Engineer: A methionine in a loop of our target, a peptidyl-prolyl cis-trans isomerase, touches both chains of an antibody Fv.

The target sequence is: MTVVTTESGLKYEDLTEGSGAEARAGQTVSVHYTGWLTDGQKFDSSKDRNDPFAFVLGGGMVIKGWDEGVQGMKVGGVRRLTIPPQLGYGARGAGGVIPPNATLVFEVELLDV

The starting Fv is: VH: QVQLQESGPGLVKPSETLSLTCTVSGFSISFEQWHWVRQAPGKGLEWLGVISTNGNTYYNTPFTSRLTISVDTSKNQFSLKLSSVTAADTAVYYCARINFASDHHWGQGTLVTVSS VL: EIVLTQSPDFQSVTPKEKVTITCRASQSVSKYLHWYQQKPDQSPKLLIKHATTLLSGIPSRFSGSGSGTDFTLTINSLEAEDAATYYCQQLRSLPITFGQGTKLEIK

A model of the two together, with the target as the first chain:
């Protein structure tokens, strides 16, 4: 079990190492994800909707922890991200679903670049 | 079912601020990217910008000094403000949920005319 | 910024004919290219995502092909209801850009 803590405070762990193309900033990536609060409460999952999510990596379209944490994944990989509040939704939270100052846990599967 | 509806004044004077609100129903605004797109009469589609679930924005280059997109999660709404408008800003304004991985949804559009 | 150039700008077509519309990107967008249909006084409607994937409820006479910089939308047996303006759109990188549009009219 190898958990990496980056300079920003992001923690990540590769649960499955991918063998395909590498996710790089400036490109669109497609993922499946599931998100939890630290008490284990799931707040969202693209798998529940059967609806992969695509976004421009590093473009500010997602929380900072994702823009940093998805970089360097390879297609077929699954990464767990533990995202401190400053890299997530901060003191503001998100619409009664993400409380203020929440640490978030995501499992992200990279499907395509 | 997800529905988006634009609202706001249809007439704005030159040099003033154009202000529109998009009300989202059937889906929580907290978990997607929300876009503004406009179309001048008889012209093509022009992307204005996006706001993400954490409130971060990205604005198309011509609009970076004039455009503000904001979100009000308590009302499930996001909004557009475009300052210092001219006749060139006359257009139908659409709010939209745009996603490569899923279906997308567009509002009906609202015409905003910039005229004295 | 990625510029999308559609061809033709306008085409007058006979029902039952095959119609092709092209979209050329100024740099590679991989497969991240969408096709929209817009009828007068209506919002754009997504027809095809990721260059080739036909959305549910869209007639099978529509198809898309291409990757990288050159993309084609094909209507294999044009029907009168297909008279509309068609736009390509990329989301490979920000800003999101659209082609200038292709207007199809029925003869």

How should I read the mutations?

Analyst: That methionine is M61, numbering sequentially along each chain. Antibody residues carry HC or LC for heavy or light chain, and unmarked ones are the target's. Every structure and outcome here is a computational estimate, with no measurement behind it. Each round is compared with the baseline, the best design so far.

Engineer: LC Y32 rests against the target's T28. What does LC Y32H do?

Analyst: Predicted affinity is essentially unchanged, so the baseline stays. Histidine keeps the T28 contact. Elsewhere, gains including a salt bridge from HC R97 to D51 come with HC S30 leaving A94.

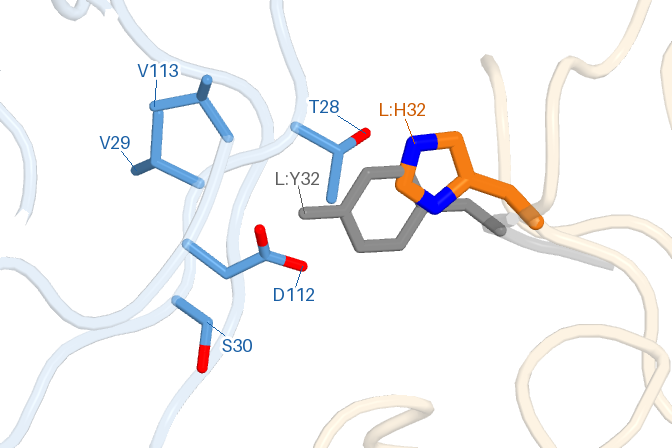
LC Y32H near T28, S30 and D112, with the old side chain gray, the new one orange and target residues blue. In every panel, a dashed line is a polar contact in that particular model; the description keeps to bonds found in a majority of the models.

Engineer: HC A101, in CDR-H3, sits against P52 and F53. How about HC A101K?

Analyst: It is predicted to destabilize the complex. No reliable pose emerges, but a long, charged side chain may fit poorly where a methyl group meets two nonpolar rings.

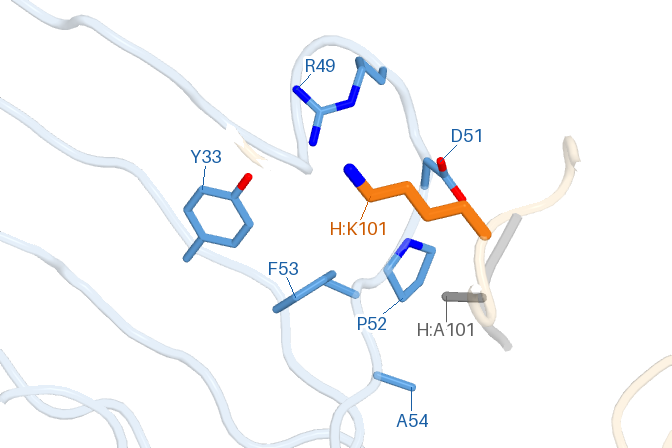
HC A101K, laid onto the earlier design's pose, near D51, P52 and F53.

Engineer: HC N56 only grazes G60 and V62. What happens with HC N56F?

Analyst: Expected affinity falls. The model cannot place this variant with confidence, so it is only a guess that the target loop lacks room for a ring.

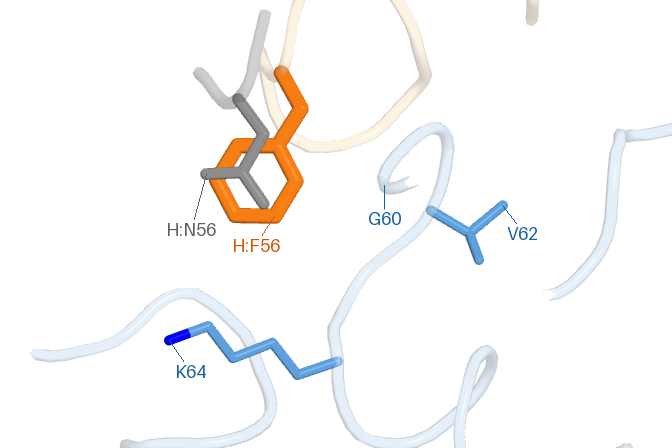
HC N56F beside G60, V62 and K64.

Engineer: LC R92 lies against Q27, and its backbone hydrogen-bonds to T28. And LC R92Q?

Analyst: That is computed to be unfavorable, and its binding geometry is uncertain. Glutamine could make the same backbone bond, which suggests that arginine's length or charge matters.

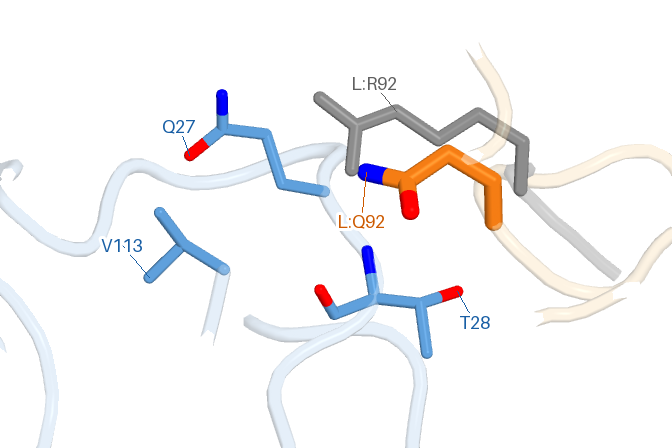
LC R92Q with Q27, T28 and V113.

Engineer: What does HC A101Y do in place of the alanine touching P52 and F53?

Analyst: It is expected to reduce affinity. There is no trustworthy pose to inspect, but lysine and tyrosine differ in chemistry and share bulk, so space is probably limited.

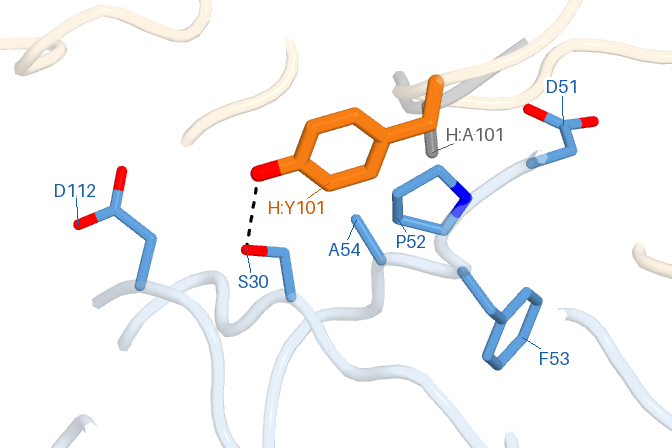
HC A101Y near P52, F53 and A54.

Engineer: HC S52, in CDR-H2, contacts M61. How does HC S52G fare?

Analyst: It is predicted to stabilize the complex greatly and becomes the baseline. Glycine hardly touches M61, but HC T53 gains two hydrogen bonds to the M61 backbone, and HC N54 gains one to the G60 backbone. HC Q33 loses its bond to M61, and LC L94 leaves V56. Removing the side chain probably lets CDR-H2 settle against the target's main chain, through extra room or glycine's backbone freedom.

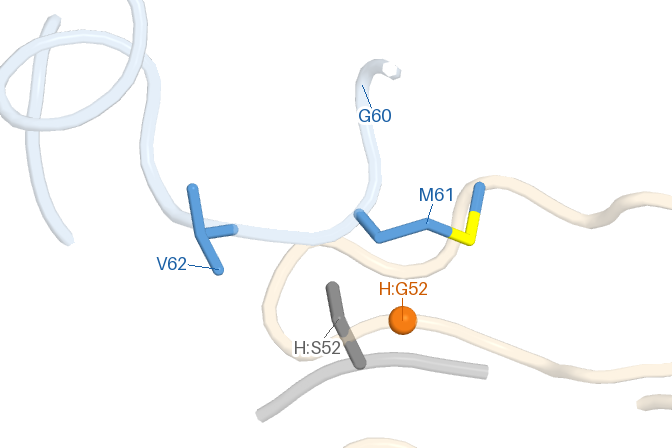
HC S52G beside G60, M61 and V62.

Engineer: HC Q33 now just brushes F53, A54, F55 and M61. What about HC Q33M?

Analyst: The computed effect is neutral, and glutamine stays. Methionine packs against F53 and M61, while CDR-H3 gains backbone bonds to P52 and A54. The contacts don't explain why no advantage follows.

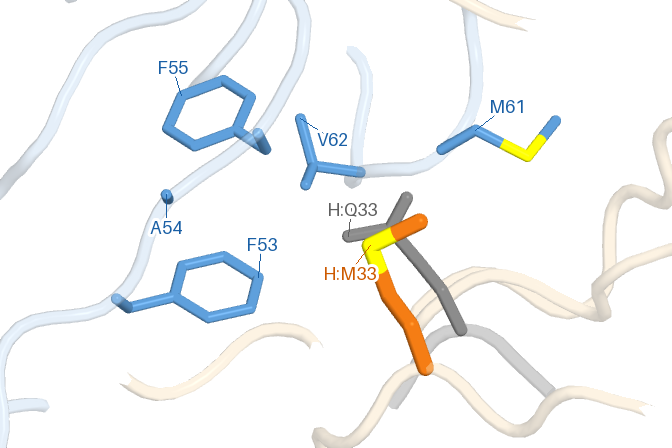
HC Q33M among F53, A54, F55 and M61.

Engineer: HC T53 bonds to the M61 backbone through both its own backbone and its hydroxyl. What comes of HC T53I?

Analyst: The mutation is predicted to destabilize the complex. Isoleucine keeps the backbone bond and touches F53, V62 and Y89, but has no hydroxyl. Nonpolar contact apparently cannot repay the lost hydrogen bond.

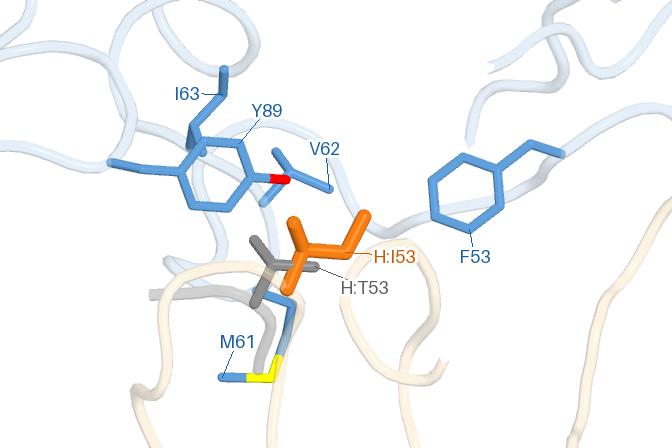
HC T53I with F53, M61, V62 and Y89.

Engineer: LC Y32 currently touches T28 and V113. Does LC Y32W change anything?

Analyst: Expected affinity stays about level, so it isn't carried forward. Tryptophan reaches S30 and D112 as well, but covering those polar groups may cost as much as the wider contact earns.

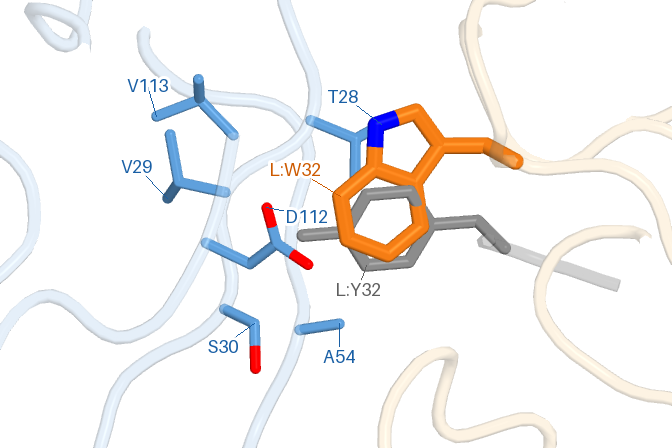
LC Y32W near T28, S30, D112 and V113.

Engineer: LC K31, in CDR-L1, forms a salt bridge with D112. What is the result for LC K31I?

Analyst: It is computed to be unfavorable. Isoleucine scarcely reaches D112 and has no charge to offer it, so the missing salt bridge is the likely cause.

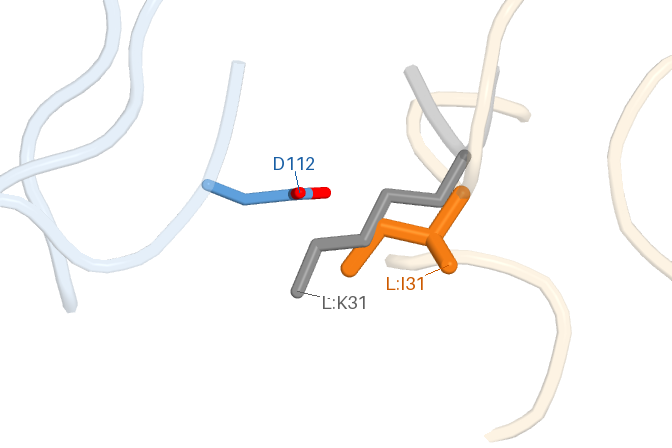
LC K31I opposite D112.

Engineer: With LC Y32 still against T28 and V113, what does LC Y32H do on this baseline?

Analyst: Here it is expected to enhance affinity, and it joins HC S52G in the baseline. Histidine keeps only T28, while HC S102 gains contact with P52. The same mutation was neutral before HC S52G, so any benefit of the smaller ring seems to depend on how the whole Fv sits. Local contacts alone don't explain it.

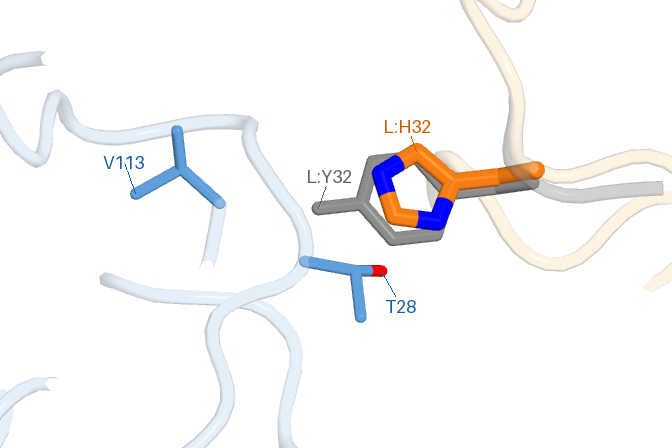
LC Y32H near T28 and V113, with the old binder laid onto the new pose.

Engineer: HC N54 hydrogen-bonds to the G60 and V62 backbones and lies against M61, V62 and I63. How about HC N54Q?

Analyst: That is predicted to destabilize the complex severely. Glutamine keeps I63 but trades both bonds for one to the G88 backbone. HC Q33 and HC T53 lose F53, and HC Y58 loses M61, although HC V50 gains M61 and LC L94 regains V56. One extra methylene probably carries the amide past its partners and shifts the interface.

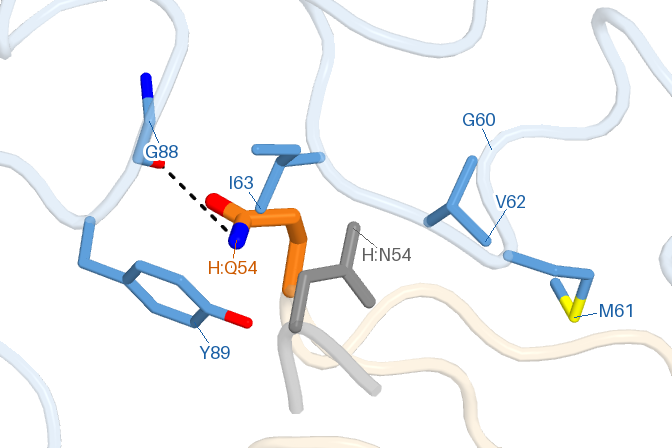
HC N54Q with G60, V62, I63 and G88.

Engineer: HC S102 hydrogen-bonds to D51 and nestles against it and P52. What follows from HC S102H?

Analyst: A reduction in affinity is expected. Histidine retains only P52, suggesting that its ring cannot meet the carboxylate the way a short hydroxyl does.

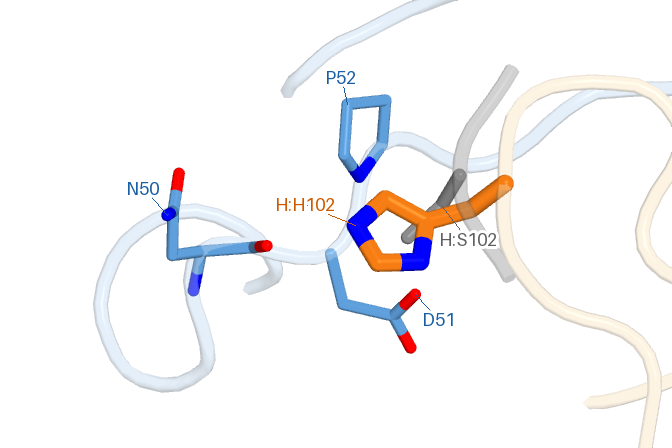
HC S102H beside N50, D51 and P52.

Engineer: HC E32, in CDR-H1, leans on F53. What does HC E32Q do?

Analyst: It is computed to be favorable and enters the baseline. Glutamine only skims Y33, R49, D51 and F53, but HC F27 gains contact with D51, and HC A101 with F53. Removing a negative charge near D51 plausibly eases repulsion and lets those residues approach.

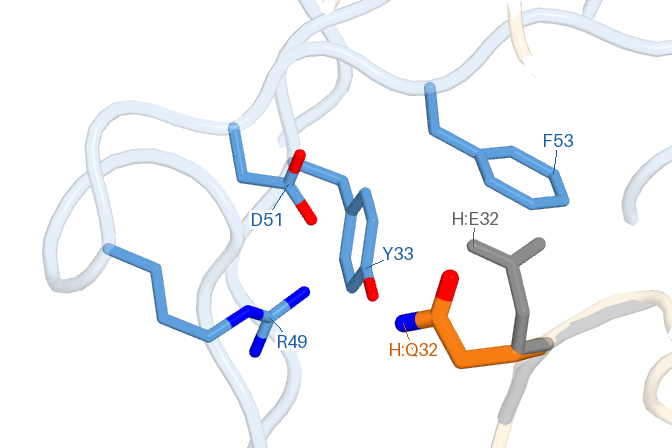
HC E32Q near the target's Y33, R49, D51 and F53.

Engineer: HC Q33 now contacts F53 and hydrogen-bonds to the A54 backbone. How does HC Q33M fare in this setting?

Analyst: Predicted stability hardly moves, and the baseline stands. Methionine lies against F53, F55 and M61 but gives up the hydrogen bond, perhaps an even trade.

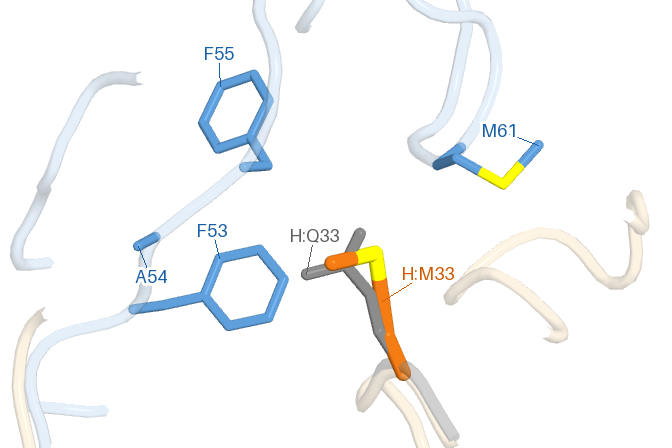
HC Q33M with F53, A54, F55 and M61.

Engineer: Which design comes out best overall?

Analyst: The one with HC E32Q+S52G and LC Y32H, which is predicted to bind far better than the start.

Its sequence is: VH: QVQLQESGPGLVKPSETLSLTCTVSGFSISFQQWHWVRQAPGKGLEWLGVIGTNGNTYYNTPFTSRLTISVDTSKNQFSLKLSSVTAADTAVYYCARINFASDHHWGQGTLVTVSS VL: EIVLTQSPDFQSVTPKEKVTITCRASQSVSKHLHWYQQKPDQSPKLLIKHATTLLSGIPSRFSGSGSGTDFTLTINSLEAEDAATYYCQQLRSLPITFGQGTKLEIK

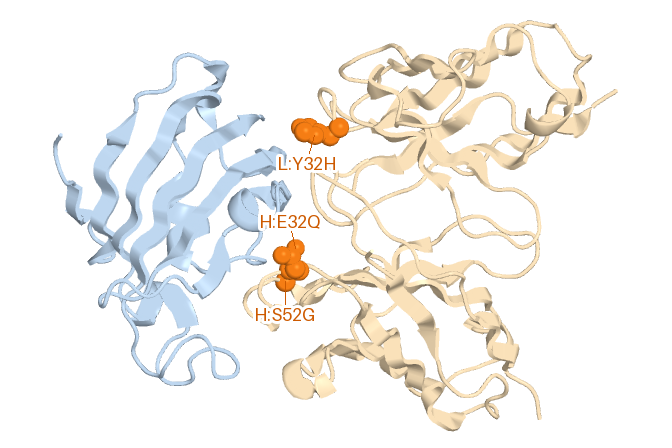
The final complex, with the target pale blue, the binder pale orange and the side chains that differ from the start as orange spheres.

Engineer: So what does this target want from a binder?

Analyst: The predictions favor, above all, a close fit to the backbone from G60 to V62. That means glycine at HC 52, the hydroxyl of HC T53 and the short amides of HC N54 and HC N56, with HC Y58 and LC L94 against M61.

Along D51 to A54, they favor a small residue at HC 101, serine at HC 102 and neutral glutamine over glutamate at HC 32. In the final model, HC R97 pairs with D51, HC N99 bonds to the target backbone, and HC F31 meets a largely nonpolar patch including F43, Y89, V97 and I98, though no round tests those positions.

On the light chain, they favor LC K31 opposite D112, LC R92 beside Q27 and, with HC S52G present, histidine at LC 32. Wider packing at HC 33 or LC 32 brings no computed gain. The predictions argue against bulk at HC 56, HC 101 or HC 102, a longer amide at HC 54, and isoleucine in place of the polar partners at HC 53 and LC 31.